# Nanobody substitutions at the surface of an ATP-dependent RNA helicase

The surface covered by the nanobody combined a helix, neighbouring strands and loops of an ATP-dependent RNA helicase from Endopterygota. The sequence shown may represent a single domain. All structures and binding effects were computed rather than measured, and may be mistaken.

Target sequence: MQAMPVMLQKKHSLLACAPTGSGKTAAFLVPIIRDLETPKKAGFRALIVCPTRELARQILRECSRLCEGMNFKLHLITKTQKAEEVYSPEKTRRFDILISTPNRICFLLSENLLDLSGVQWLADS

Starting nanobody: QLQLVESGGGLVQAGGSMRLSCAASRNDLIISMGWHRQAPGKQRELVAKIILGRTDYADSVKGRFTISRDNTKNTVYLQMNSLKVEDTAVYYCAAEALMSRYEYWGQGTQVTVSS

In silico complex, binder last:
Amino acid sequence: MQAMPVMLQKKHSLLACAPTGSGKTAAFLVPIIRDLETPKKAGFRALIVCPTRELARQILRECSRLCEGMNFKLHLITKTQKAEEVYSPEKTRRFDILISTPNRICFLLSENLLDLSGVQWLADS
Amino acid sequence: QLQLVESGGGLVQAGGSMRLSCAASRNDLIISMGWHRQAPGKQRELVAKIILGRTDYADSVKGRFTISRDNTKNTVYLQMNSLKVEDTAVYYCAAEALMSRYEYWGQGTQVTVSS
């Protein structure tokens, strides 16, 4: 089994992380979790974009396992119906890491329901 | 592919105001949108940019120009106040979508500030 290289790029004051091969699908999460250090109740600081809902769920499980005992708050966007009841800057301030498919992020942004201004890490998988 | 359409340029007197618009053709996840300008005989320079809600301005335009983005229309605006002759340039909209490594560029719109 070949290890998957993780490519890190600094772009627009963001650190971007993308898998570039096969192997450790979630290895890119380790440097993100280490850099975030602790939960901060300062809203989303890492954004992980997955092409499919199945991969997003896999990434959520892997991130939860890697963060065990650290009390990070992870959020996976699963649906956008009644989004205004679930999303607002106040309601999402408790989270640290956002995981989603692109279209759901776009929808919430278009409704002005998502504050991404605190994001330091951007990963596309 | 993603297309950027600028509008709003033209001729304006020094001290005047002008607003540029740039609309993206698709509702892609766009991580940054902004404006660059190129005056005759000069290098293209950043004017203003929004990156996931954070703004960045060139020193020469701070306090005079304001960038804003309307995510519902997938459009970025540049409000230019207190215009100077030195602001005369072709203004280009630029954007970067997630999942691509390319910057997308508009065709440019001429802004001419006369004294």
């Amino acid at each position: 089994m070949q290890a998957m290289p993780v490519m890190l790029q600094k772009k627009h004051s963001l650190l971007a992380c993308a898998p570039t091969g096969s192997g450790k699908t979630a290895a890119f999460l380790v440097p993100i979790i280490r850099d975030l250090e602790t939960p901060k109740k300062a809203g989303f600081r890492a954004l992980i974009v997955c092409p499919t809902r199945e991969l997003a769920r896999q990434i959520l499980r892997e991130c939860s396992r890697l963060c065990e005992g650290m009390n990070f708050k992870l959020h996976l966007i699963t649906k956008t119906q009644k989004a205004e009841e679930v999303y607002s800057p106040e309601k999402t301030r408790r989270f640290d890491i956002l995981i989603s498919t692109p279209n759901r992020i776009c929808f919430l942004l278009s409704e002005n329901l998502l504050d991404l201004s605190g994001v330091q890490w951007l990963a596309d998988s | 592919q993603l297309q950027l359409v600028e509008s709003g340029g033209g001729l304006v007197q020094a001290g005047g105001s002008m607003r540029l618009s740039c609309a993206a053709s698709r509702n892609d996840l766009i991580i940054s949108m902004g404006w660059h300008r190129q005056a005759p005989g000069k290098q293209r320079e950043l004017v203003a940019k929004i990156i996931l809600g954070r703004t960045d301005y060139a020193d020469s335009v701070k306090g005079r120009f304001t960038i804003s983005r309307d995510n519902t229309k997938n459009t970025v605006y540049l409000q230019m106040n207190s215009l100077k002759v030195e602001d005369t340039a072709v203004y280009y909209c630029a954007a970067e979508a997630l999942m691509s490594r390319y910057e997308y560029w508009g065709q440019g719109t001429q802004v001419t500030v006369s004294s």

Numbering runs sequentially along each chain, not by an antibody scheme. Each step altered the parent sequence, the best nanobody up to that point, in its binding loops (CDR1, CDR2 and CDR3).

## The binding loops and their target partners

Step 1 introduced S32R in CDR1, where serine had no consistent target contact. Given this substitution, binding was expected to be greatly diminished. No reliable binding geometry emerged, possibly because arginine was too large to fit near target H12.

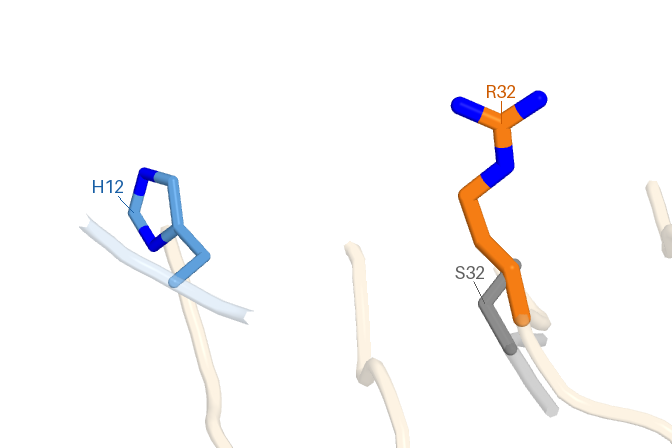
S32R near target H12, with the old side chain in gray, the new one in orange and target residues in blue. Throughout, dashed lines are the polar contacts of just the one model drawn; the text follows the consensus of the predictions, so the two can differ.

In step 2, R54T replaced a CDR2 arginine that lay against target S117 and hydrogen-bonded to the backbone of S117 and V119. The predicted result was a large loss relative to the parent sequence. The complex could not be placed with confidence; threonine was probably too short to reach that backbone.

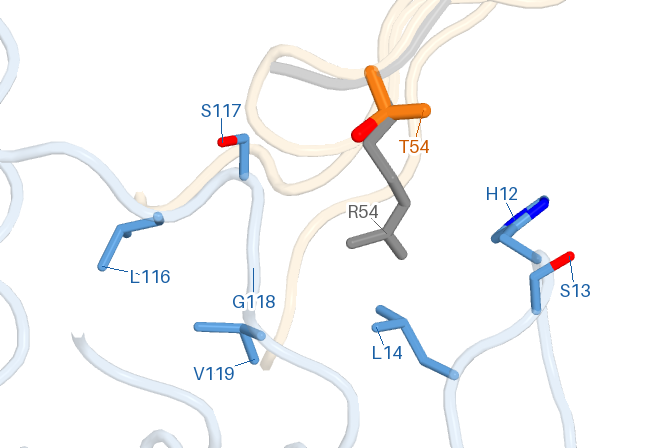
R54T laid onto the earlier pose, near target S117 and V119.

Step 3 made M99L+R101K in CDR3, where M99 rested on target D124 and R101 grazed target M7 and A18. Compared with the parent sequence, the pair produced much looser modelled binding. With no dependable pose, the loss could not be assigned to either the branched leucine or the removal of arginine's guanidinium group.

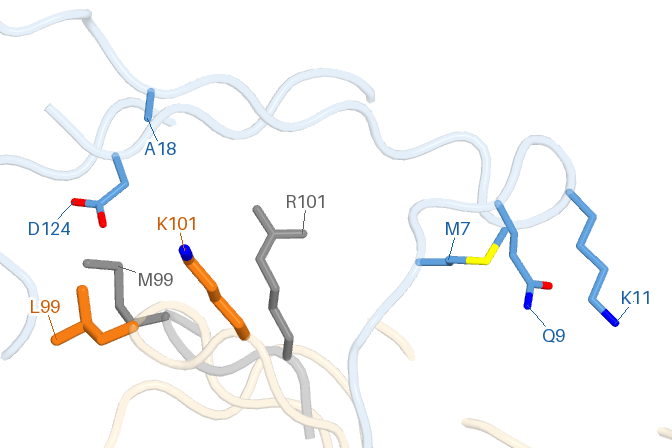
M99L+R101K with target M7, A18 and D124.

Step 4 tested L29G+S32R in CDR1, where L29 packed against I105 and C106 of the target helix and S32 lacked a steady partner. As a result, much predicted affinity was lost, and the binding geometry was uncertain. Glycine presumably gave up hydrophobic packing, but S32R alone had already caused a large loss.

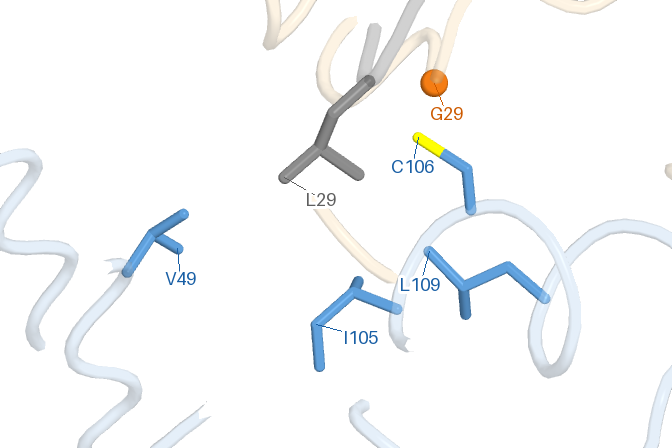
L29G beside target I105, C106 and L109.

Step 5 placed lysine at the same unengaged serine, giving S32K. Relative to the parent sequence, this made the computed interaction far weaker. No trustworthy pose was obtained, and the parallel with arginine suggested that long, positively charged side chains did not suit this position.

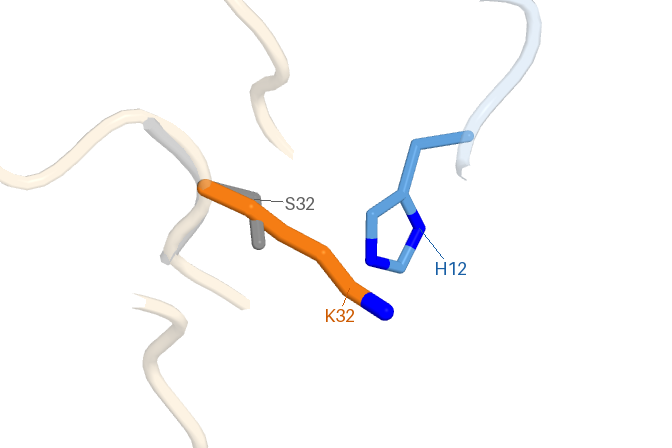
S32K laid onto the earlier pose, near target H12.

In step 6, R54F put an aromatic ring in place of the arginine bonded to target S117 and V119. The expectation for this variant was sharply diminished binding. Its contacts could not be established, but phenylalanine has no side-chain hydrogen-bond donor, and bulk alone seemed unable to replace arginine.

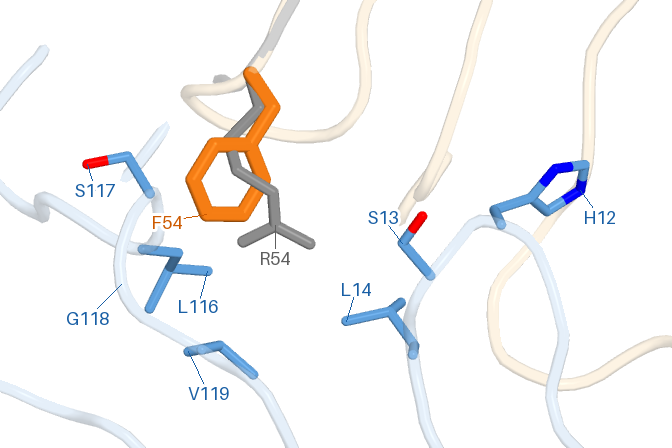
R54F laid onto the earlier pose, beside target residues L116 to V119.

Step 7 examined L29F, enlarging the leucine that lay on target I105 and C106. The result was a predicted loss, though less severe than the preceding ones. F29 kept both contacts and added target L47 and L109, while binder framework residue N71 lost its packing against L109. The ring may have displaced a useful contact in making its own.

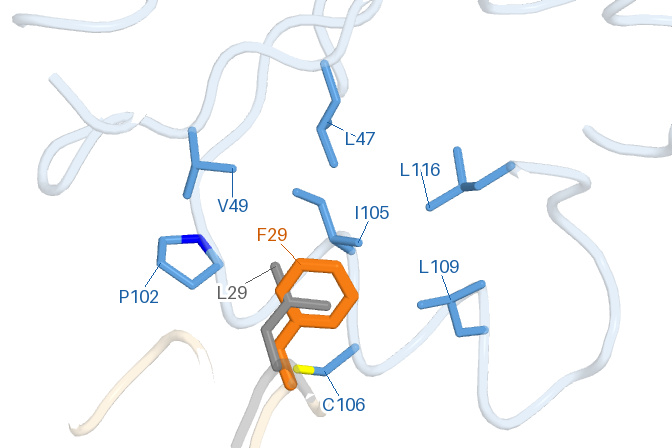
L29F among target L47, I105, C106 and L109.

## The interface rim and the target loop facing CDR2

Step 8 lengthened two acidic side chains through D28E+D56E. Binder D28 only brushed target C106, and D56 had no regular partner. The pair produced tighter predicted binding and was carried forward in the parent sequence. E28 still only brushed C106 and E56 made no steady contact, so the contacts neither explained the gain nor singled out a substitution.

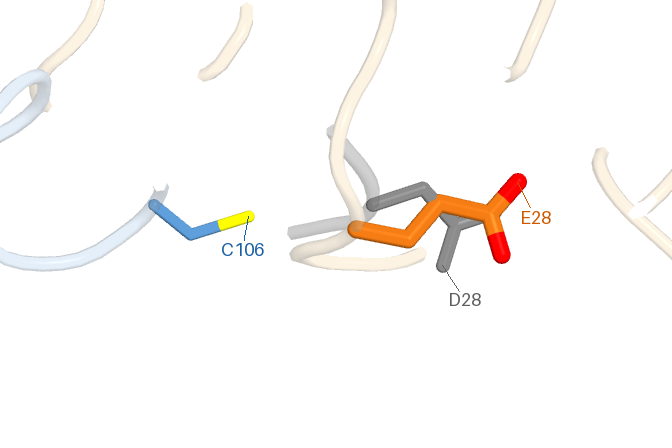
D28E beside target C106.

Step 9 combined I31P+L52N. Binder I31 sat against target L122, while L52 packed against target L116 and V119 and shared a backbone-to-backbone hydrogen bond with S117. Computed affinity fell steeply as a result, and no pose was well supported. Proline may have distorted CDR1, and polar asparagine may have matched the hydrophobic patch poorly, but their effects were not separated.

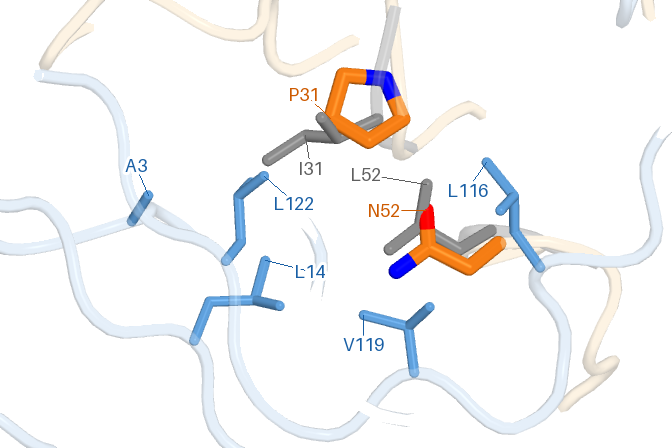
I31P+L52N laid onto the earlier pose, near target L116, V119 and L122.

Step 10, E28D+R54K, restored aspartate at the position skimming target C106 and replaced the arginine bonded to the target loop backbone. This made the modelled interaction far weaker than that of the parent sequence. The pose shifted, D28 still skimmed C106, and K54 made only glancing contact with target S117 and V119. Positive charge alone apparently could not preserve the hydrogen bonds, although the reversion may also have contributed to the loss.

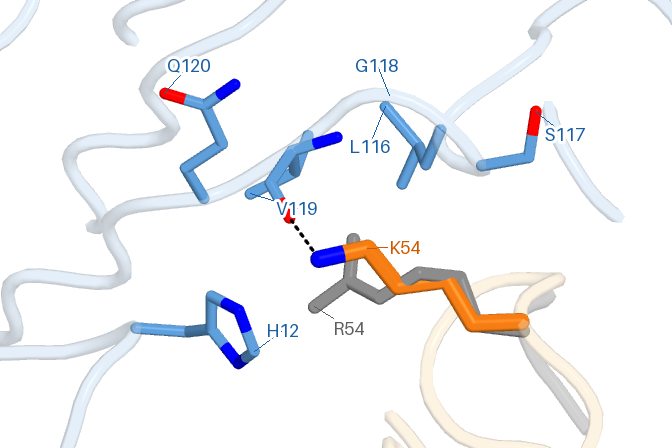
R54K near target S117, G118 and V119.

In step 11, R54E reversed the charge of the side chain that bonded to target S117 and V119. Given this change, greatly diminished binding was expected. The nanobody had no convincing placement, plausibly because glutamate cannot donate hydrogen bonds to backbone carbonyls.

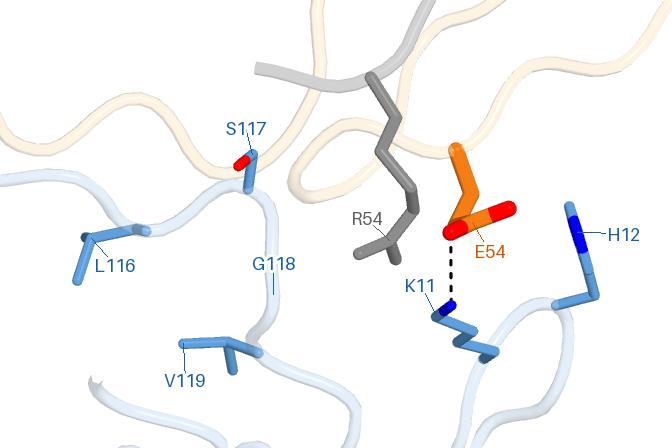
R54E with target H12, S117 and V119.

Step 12 examined R54N+R101K. In the parent sequence, R54 held the same loop backbone, and R101 now lightly touched target P5 and D124. The outcome was a large predicted loss, with no reliable contacts to inspect. Asparagine can donate hydrogen bonds but probably lacked the reach, and a cost from R101K could not be excluded.

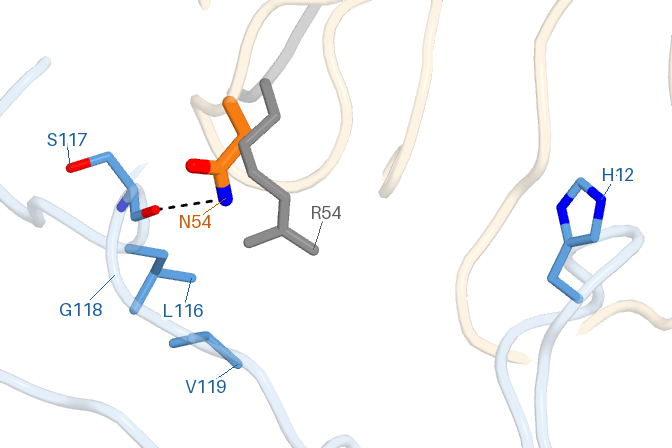
R54N near target L116, S117 and V119.

Step 13 made L52Y+R54I, changing both the leucine against target L116 and V119 and the arginine bonded to S117 and V119. Compared with the parent sequence, this produced much looser computed binding. The nanobody adopted a different pose, with Y52 against target V49, P102 and C106, and I54 without a lasting contact. Together, the substitutions appeared to release CDR2 from the target loop.

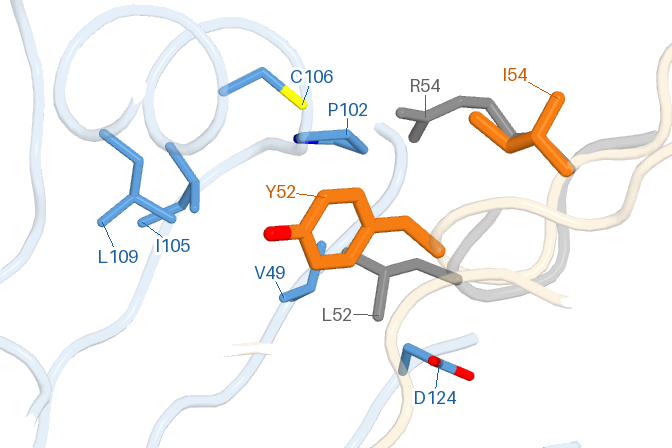
L52Y+R54I near target V49, P102 and C106, with the old binder laid onto the new pose.

## CDR3 and the contacts with the target strands and helix

Step 14 introduced Y102Q at a CDR3 tyrosine with no persistent target contact. As a result, predicted affinity was gained, and this variant became the parent sequence. Q102 had no steady partner either, but binder R54 gained packing against target L14 and a hydrogen bond to its backbone. The benefit was therefore probably indirect.

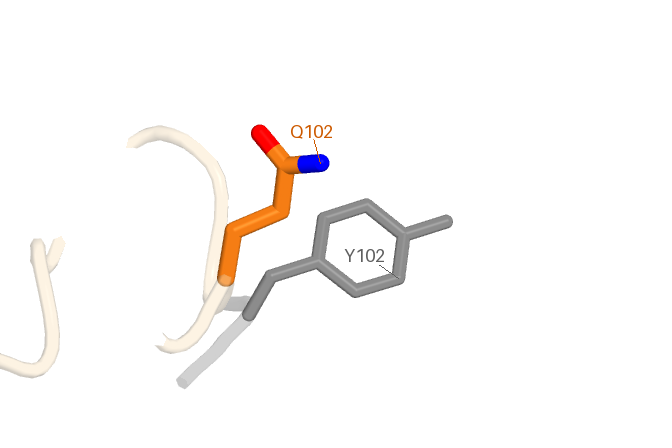
Y102Q, with no target residue close enough to be drawn.

Step 15 tested L29S+E56D. Binder L29 still lay on target I105 and C106, and E56 by now hydrogen-bonded to target S13. Relative to the parent sequence, the pair made the predicted interaction far weaker, leaving the pose unresolved. Serine may have been too small and polar for the helix, or aspartate too short to reach S13, or both.

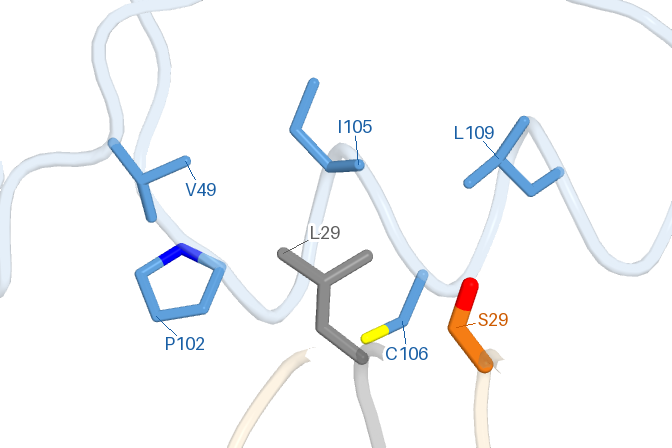
L29S beside target I105, C106 and L109.

Step 16 made I51V+T55P in CDR2, where I51 leaned on target H12 and T55 had no stable contact. Given these substitutions, binding was expected to improve, and both entered the parent sequence. V51 packed against target H12 and L14, P55 remained unengaged, and binder R54 lost its hydrogen bond to the L14 backbone. Valine may have fitted better, or proline may have stiffened the loop; neither was tested alone.

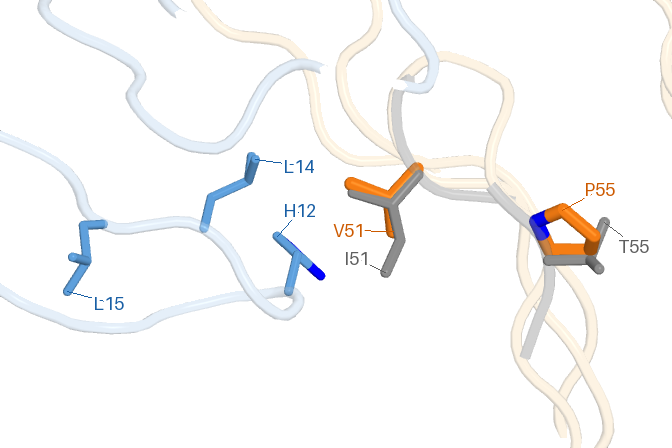
I51V+T55P near target H12, L14 and L15.

Step 17 examined L29W+S32L, replacing the leucine on target I105 and C106 and a serine that now rested against target H12. The computed result was a large loss relative to the parent sequence. In a shifted pose, W29 met target P102, I105 and C106, and L32 met target L8. Binder A94 gained contact with target M7, while V51 lost target L14. The added bulk probably pushed the nanobody out of position, though either substitution could have been responsible.

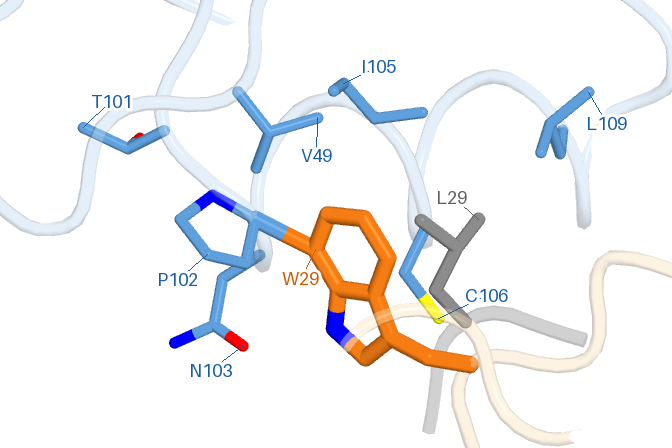
L29W among target P102, I105 and C106.

## The interface as a whole

The best design, from step 16, carried D28E+I51V+T55P+D56E+Y102Q and was predicted to bind far better than the starting nanobody.

Final sequence: QLQLVESGGGLVQAGGSMRLSCAASRNELIISMGWHRQAPGKQRELVAKIVLGRPEYADSVKGRFTISRDNTKNTVYLQMNSLKVEDTAVYYCAAEALMSRQEYWGQGTQVTVSS

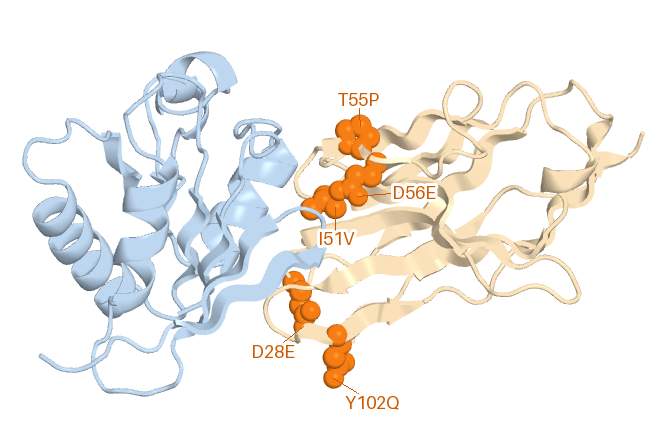
The final complex, with the target in pale blue, the binder in pale orange and side chains that differ from the start as orange spheres.

The predictions most consistently favored arginine at binder position 54, probably for its reach and its hydrogen bonds to the backbone of target S117 and V119. They also favored leucine at position 29 against target I105 and C106. Aliphatic side chains seemed to suit position 31 against target L122, position 51 against H12 and L14, and position 52 against L116 and V119, although these were varied only in pairs.

In the final model, binder K49 and E96 hydrogen-bonded to target H12, and E56 to target S13. Binder E96 and R101 formed salt bridges with target K11 and D124, respectively. Binder N71 engaged target L109 and N112, L98 covered target V49 and D124, and M99 met target P102. Of these binder residues, K49, N71, E96 and L98 were never varied.

Overall, the predictions favored keeping these contacts and a small residue at binder position 32, together with E28, P55, E56 and Q102 at the periphery. They disfavored replacing R54, putting long cationic side chains at position 32, and variants with aromatic or very small residues at position 29.